Q: A phenylalanine, the only aromatic side chain at this site on cytochrome c2 from Rhodobacterales, sits in a loop among lysines and arginines. How does a 65-residue minibinder meet it?

The target sequence is MKSMSFTIAAMALFAAPAFAESHVSGDAAAGESVFNQCQACHVVTNDEGETLAGRAGRTGPNLYGIEGRTAGTVEDFRYSSSMVEAGEAGLAWNEEDFAAYTQDPTGFLREYLDDSGARGKMAFKLRSEDDAKNVYAYIVSLGGGTPMEEAEEGSGS

The starting binder is QTLEEHFREVAESMSEEQVENAIESLEEYLREQPESSAEDETDYENFVFYRDFRDFLREYYRRNF

Structure prediction before any mutation:
Amino acid sequence: MKSMSFTIAAMALFAAPAFAESHVSGDAAAGESVFNQCQACHVVTNDEGETLAGRAGRTGPNLYGIEGRTAGTVEDFRYSSSMVEAGEAGLAWNEEDFAAYTQDPTGFLREYLDDSGARGKMAFKLRSEDDAKNVYAYIVSLGGGTPMEEAEEGSGS
Amino acid sequence: QTLEEHFREVAESMSEEQVENAIESLEEYLREQPESSAEDETDYENFVFYRDFRDFLREYYRRNF
């Protein structure tokens, strides 16, 4: 009898692929110049041991793969207790948190942890949100990160 | 590469505004986290690194700007 009804409308499960890699809104070319301030303390060295930017510093962790990385977790680097606590509380780097952190490291950690005794160990402050977003774009362009948006399920939350 | 060579390469890559910002940031940090606040050897080494870099940049700024 009937019918070959096409109830295939349920195929509307086209999750748009997660086009958003990360929320990278800065200009990576401009960010390369901003990185000149970061190289005092930071290197970007990939998993093969190739240094893509910066120099082997001692006071800052390797920034390769920072996008989506849990704060305070680079091996063989000693973080402040506040940074380790932030990572344990769920901080994973994205553009907005990176920009807030790099503009005021101690202030960001105090607010994130609700702890007026928290201390950041990164001395530099970027004075412009644009600079912070530009250098984030530059670092992310060097590869290795995991975009946070792959974990989200849709908008609106 | 010596630490002084590293500091010079970093400073030479920066604009005047970036050098000014670095000096201000380092002076704020050193005031708020002095040597006496160091909790371990890593904290002490960071203090020395930041103090030495601030001193280098102040001299570099005077000579170049």

A: The binder's second helix lies against that residue, target F124, and reaches K125 and R127. Its first helix meets target N36, Q39 and A40, and its third meets C41, T59 and K121. Every structure and outcome here is a computed picture of the interface, not a laboratory measurement. Each candidate makes substitutions in the incumbent, the best binder so far.

Q: Would H6->W, Q18->L and N46->H together hurt the binder's grip on the target?

A: Yes, they are predicted to weaken binding. Binder W6 trades a hydrogen bond to the target's A40 backbone for one to Q39's, and H46 gains one to T59's. Binder L18 cannot keep glutamine's bond to the target's S33 backbone. The blame cannot be divided among them.

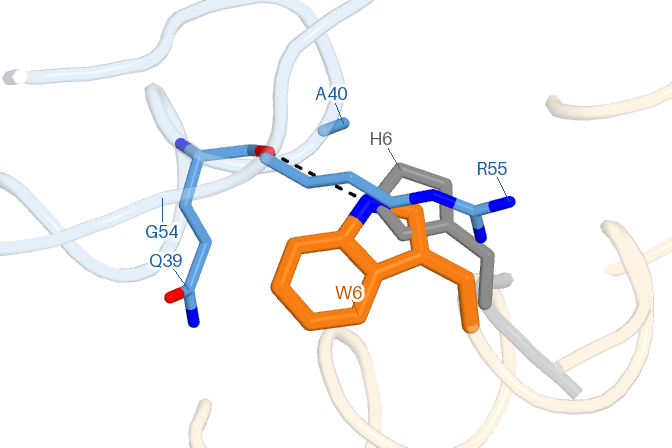
H6->W near target Q39, A40 and R55, with the old side chain gray, the new one orange and target residues blue. Throughout, dashed lines are the polar contacts of just the one model drawn; some don't hold up in repeat predictions, and the text doesn't count them.

Q: Do S13->P, Y29->Q and Q33->N reduce affinity?

A: Yes, predicted affinity falls sharply. Binder P13 loses serine's hydrogen bond to target Q39. Of target K121, M122 and A123, binder Q29 keeps only A123, while N33 bonds to R119 instead of G120 and K121. Proline may also strain the first helix.

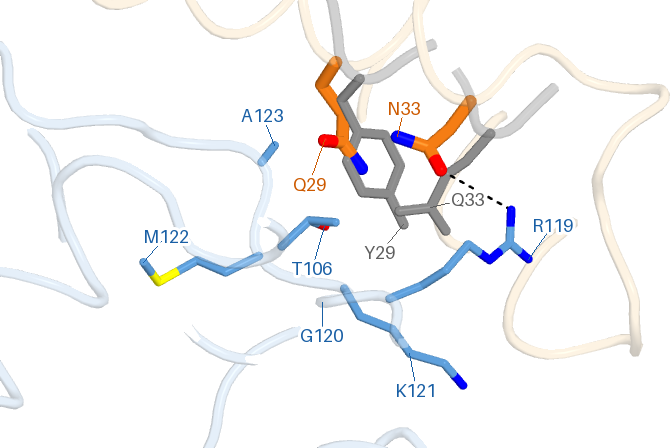
Y29->Q and Q33->N beside target R119 through A123.

Q: With Q33->N alone, is the binder stronger or weaker than the incumbent?

A: Neither; it is expected to bind equivalently. The shorter side chain only grazes target R119 and drops the hydrogen bonds to G120 and K121, so those seem dispensable.

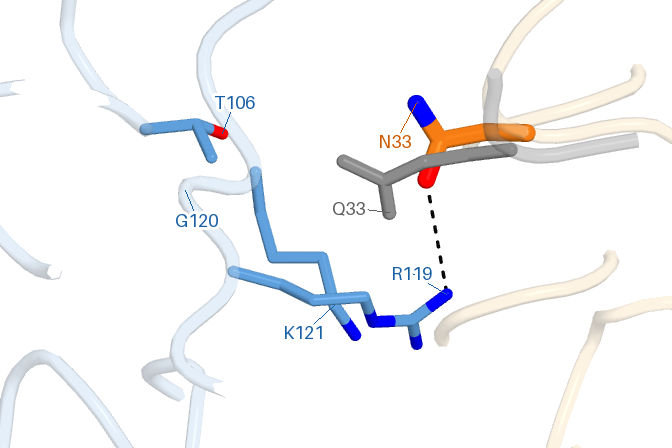
Q33->N with target R119, G120 and K121.

Q: Say what E17->D does to the interaction.

A: Nothing notable; the modelled interaction holds. Binder E17 has no steady contact, and D17 just brushes target R127. Binder S25 and E28 lose their links to R127, as they do with Q33->N, apparently at little cost.

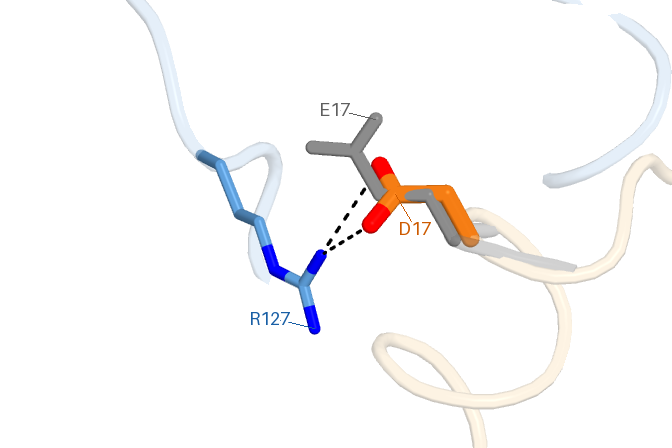
E17->D near target R127.

Q: Q18->T would impair recognition of the target. True?

A: True, predicted recognition suffers. Threonine still rests against target Q37 but seems too short to reach the S33 backbone. Nearby, binder N21 loses its hydrogen bonds to target Q37 and K125.

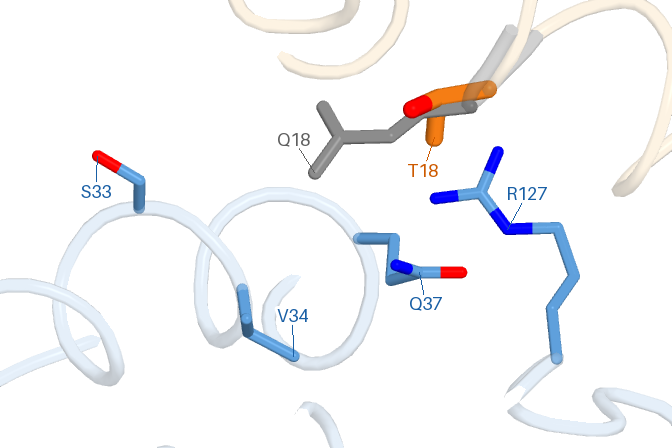
Q18->T among target S33, V34 and Q37.

Q: Would H6->N, N21->H and Y29->W hurt the grip?

A: Yes, modelled binding weakens greatly. Binder N6 lets go of target A40. Binder H21 keeps bonds to target K125 and R127 but loses Q37, and W29, despite its size, touches only A123. Any of these could contribute.

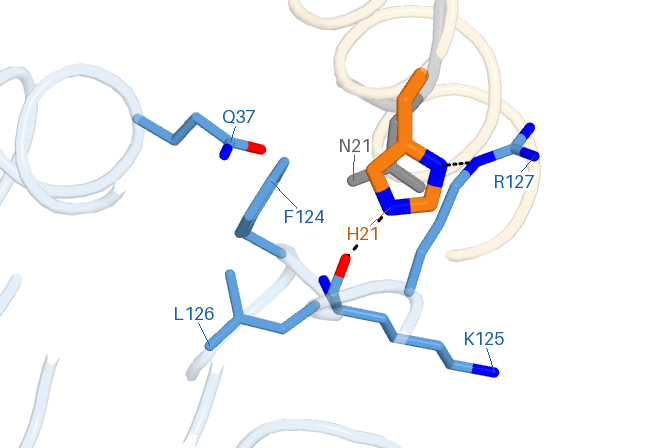
N21->H with target Q37, F124, K125 and R127.

Q: Do V10->L, S13->V and F53->L reduce affinity?

A: Yes, the prediction is lower affinity. Binder L10 keeps valine's partners, but V13 has no hydroxyl for target Q39, and L53 retains F124 while losing A40. Binder H6 also leaves target A40, so thinner coverage there is a plausible cause.

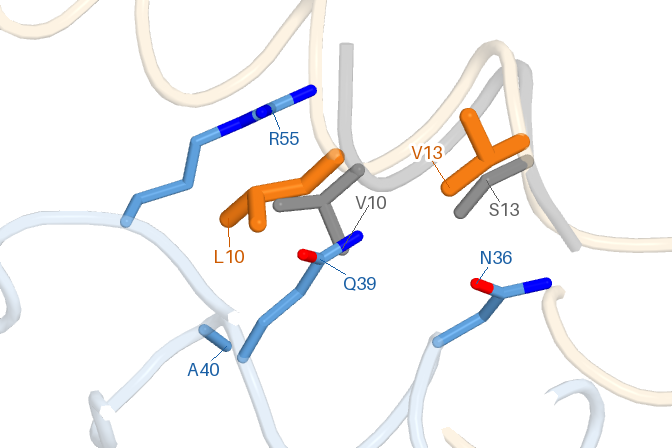
V10->L and S13->V by target N36, Q39 and A40.

Q: Does F49->S give a stronger binder or a weaker one?

A: A weaker one, as computed. The phenyl ring on the third helix covers target C41 and T59, whereas serine hardly reaches T59. Losing that buried surface probably explains it.

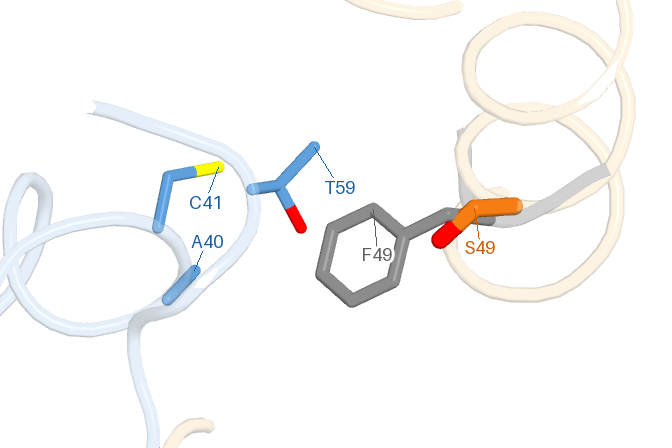
F49->S opposite target A40, C41 and T59.

Q: Say what H6->N, S13->L and S25->F do to the interaction.

A: They are predicted to loosen it greatly. Binder N6 has no steady contact, and L13 loses the bond to target Q39. Binder S25 fits against target F124 and bonds to the K125 backbone; F25 merely leans on K125. Its bulk may displace the second helix, since binder N21 loses two bonds too.

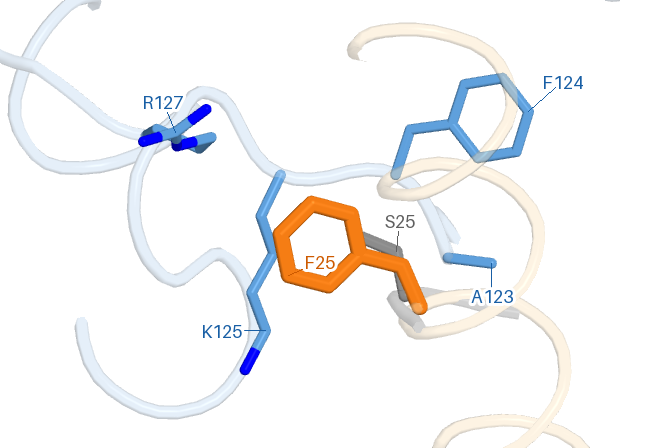
S25->F beside target F124, K125 and R127.

Q: Y29->Q by itself would impair recognition. True?

A: True, the modelled recognition is poorer. Tyrosine lies across target K121, M122 and A123, while glutamine touches only A123. A flexible amide may cover this loop less well than a ring.

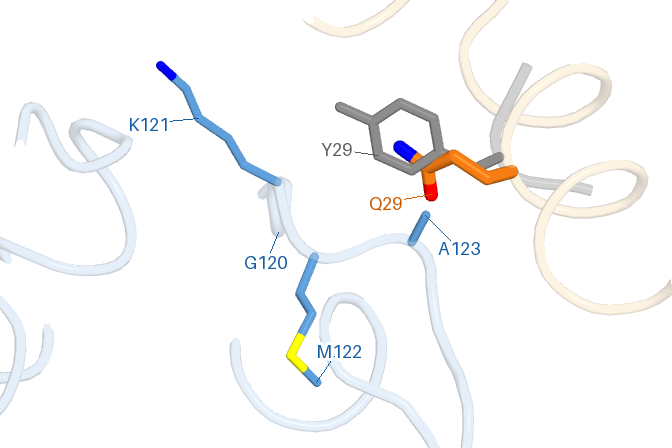
Y29->Q along target K121, M122 and A123.

Q: Would S13->D, E17->D, Y29->H and F53->Y hurt the grip?

A: No, they are predicted to improve it, and all four carry into the new incumbent. Binder D13 keeps serine's contacts and adds a salt bridge to target R55, while D17 now pairs with R127. Binder H29 touches only target A123, and Y53 keeps A40 but leaves F124. Acids plausibly suit this basic surface, though E17->D alone is neutral. Since H29 has the same single partner as Q29, lost contacts cannot fully explain glutamine's cost.

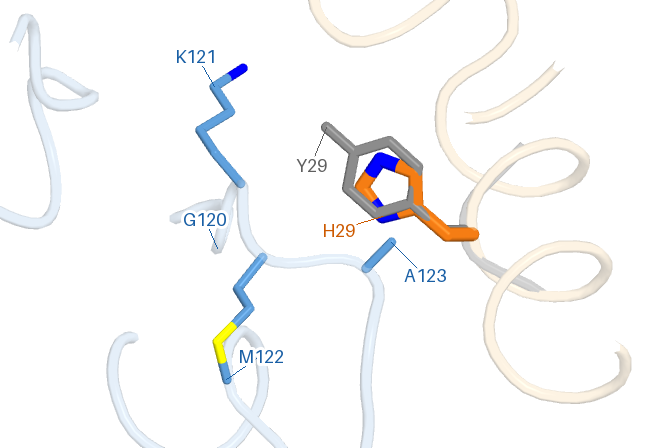
Y29->H with target K121, M122 and A123.

Q: Do E9->D, V10->Y and H29->I reduce affinity?

A: Yes, computed affinity drops. Binder D9 keeps the salt bridge to target R55, I29 keeps A123, and Y10 adds R55 to its partners. But binder H6 loses target A40, as it does in the candidate with L10, hinting that bulk at position 10 crowds it.

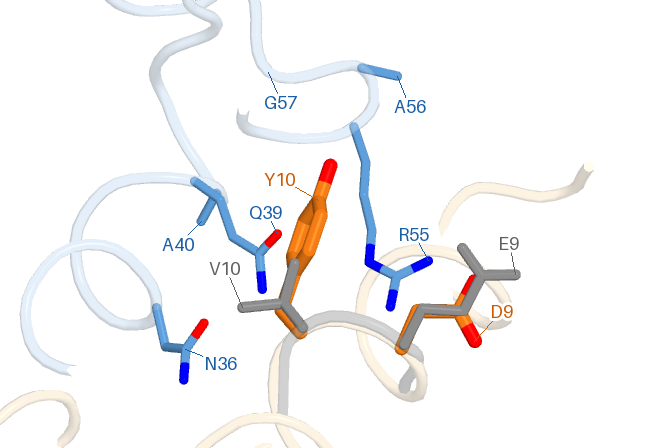
V10->Y and E9->D near target Q39, A40 and R55.

Q: Do E9->S, E20->R, E24->W and Q33->D give a stronger binder or a weaker one?

A: A weaker one is expected. Binder S9 and W24 give up salt bridges to target R55 and R127, and R20 finds no steady partner. Binder D33 gains a bridge to target R119, but D43 loses its own. The shift toward positive charge probably suits this site poorly.

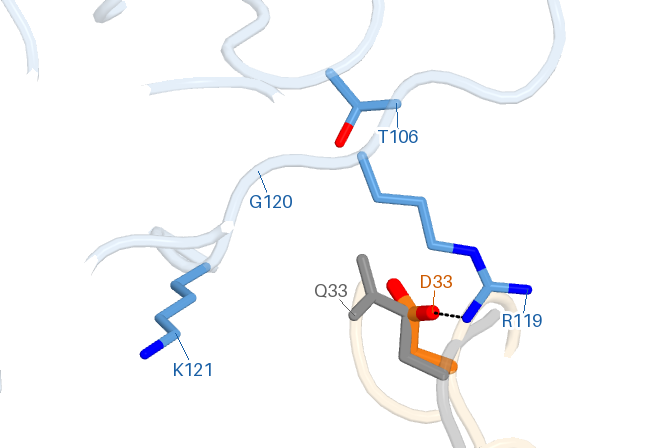
Q33->D beside target R119, G120 and K121.

Q: Say what E9->L does to the interaction.

A: Nothing notable in the prediction. Leucine gives up the salt bridge but still lies against target R55, so this charge pair appears optional, perhaps because binder D13 also pairs with that arginine.

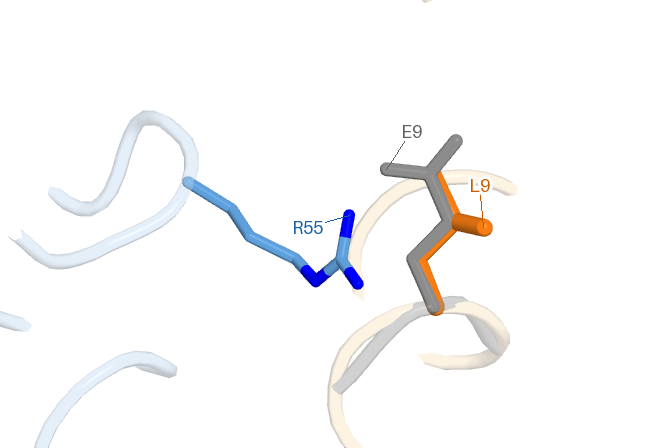
E9->L against target R55.

Q: E9->L with Q18->E and E39->R would impair recognition. True?

A: True, severely, and the predicted pose changes. Binder E18 leaves target S33 and Q37 for R78, L9 moves to R119, and R39 loses glutamate's salt bridge to R119. As E9->L alone is tolerated, suspicion falls on the other two.

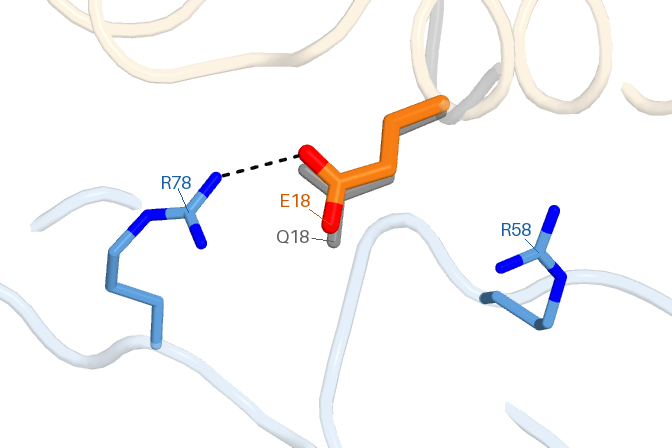
Q18->E with target R58 and R78, the old binder laid onto the new pose.

Q: Would Q1->Y, H29->P, S37->D and E39->K hurt the grip?

A: Yes, modelled binding is much weaker. Binder Y1 settles on target A56 and P29 still touches A123, but D37 and K39 both lose R119. Binder N21 and S25 lose their bonds to the target's K125 backbone, possibly because proline distorts their helix.

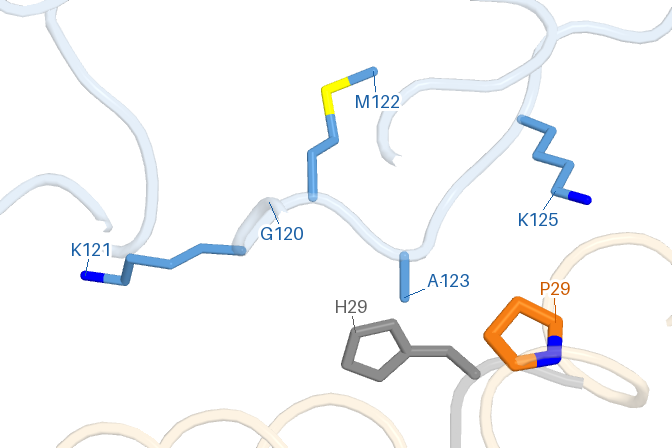
H29->P near target K121, A123 and K125.

Q: Do D13->T, A22->V and V48->L reduce affinity?

A: No, they raise predicted affinity, and this candidate becomes the incumbent. Binder T13 gives up the bridge to target R55 but keeps the bonds to N36 and Q39. Where A22 only skims target F124, V22 nestles against both F124 and Q37. Binder position 48 has no steady contact either way. A snugger fit at 22 is a plausible reason, though it is not isolated.

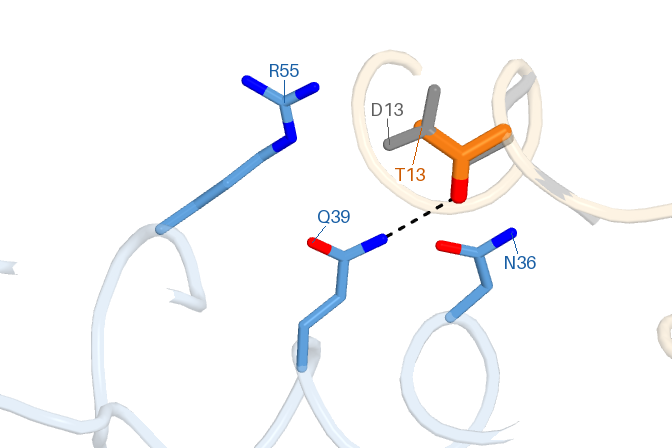
D13->T with target N36, Q39 and R55.

Q: Does Q18->N give a stronger binder or a weaker one?

A: A weaker one, by prediction. Asparagine keeps the amide and the contact with target Q37, yet misses the S33 backbone. As with threonine, reach seems to be the problem.

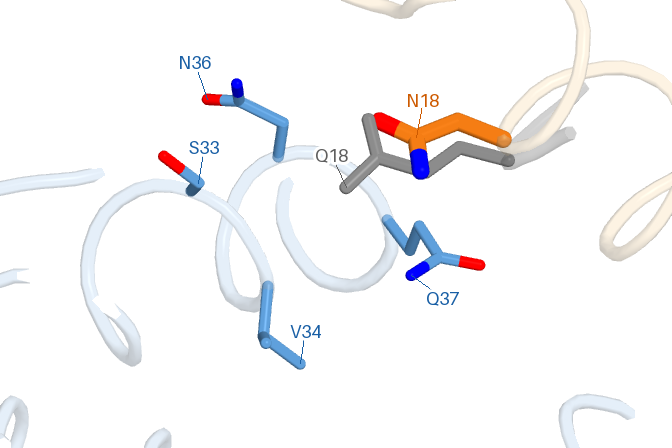
Q18->N among target S33, N36 and Q37.

Q: Say what N46->L does to the interaction.

A: It tightens the modelled interaction, and the substitution is kept. Binder N46 rests on target T59, whereas L46 lies against K121, probably along the lysine's hydrocarbon stem. Binder Y50 also gains a hydrogen bond to the target's A123 backbone.

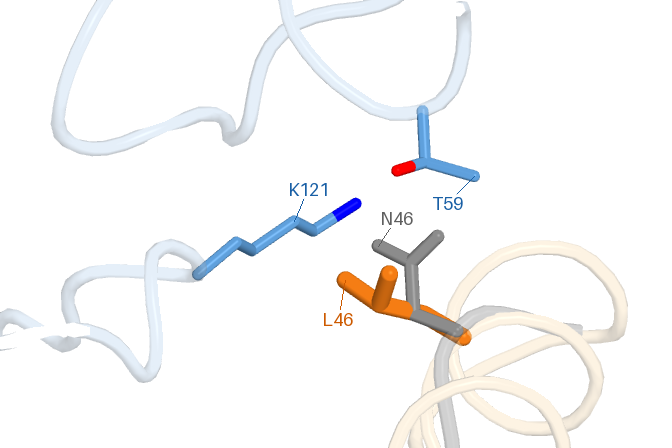
N46->L with target T59 and K121.

Q: Which design is best overall?

A: That candidate, which carries S13->T, E17->D, A22->V, Y29->H, N46->L, V48->L and F53->Y. It is predicted to bind far better than the start, with a confidently modelled interface.

Its sequence is QTLEEHFREVAETMSEDQVENVIESLEEHLREQPESSAEDETDYELFLFYRDYRDFLREYYRRNF

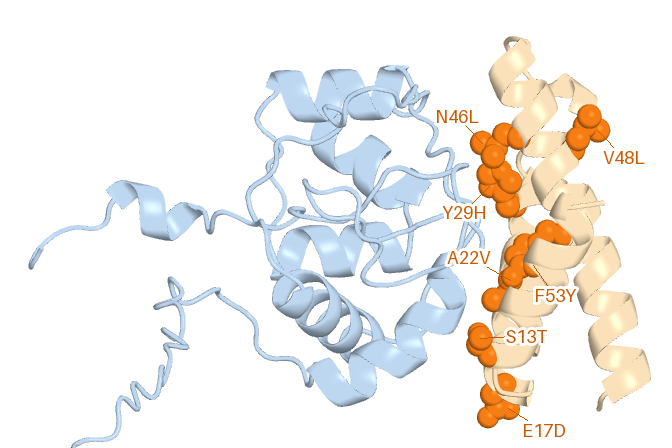
The final complex, with the target pale blue, the binder pale orange and side chains that differ from the start as orange spheres.

Q: What does this target want from a binder?

A: The predictions favor polar side chains that reach its backbone, with close nonpolar packing between them. Single substitutions give the clearest evidence: glutamine at binder position 18 for target S33, a large ring at 49 over C41 and T59, and leucine at 46 against K121. At 29, tyrosine beats glutamine, and histidine serves in the best design.

Grouped substitutions suggest, less firmly, keeping binder H6 on target A40 with a compact V10 beside it, a small hydrogen-bonding residue at 13 for Q39, and N21, V22 and S25 around F124 and K125. Acids at binder positions 24, 39 and 43 complement target R127, R119 and K121, while 9 and 33 each tolerate losing their polar contacts.

The predictions disfavor shortening binder residue 18 or shrinking 49. With less certainty, they also disfavor bulk at 10 or 25, proline in the contacting helices, and positive charge facing target R119.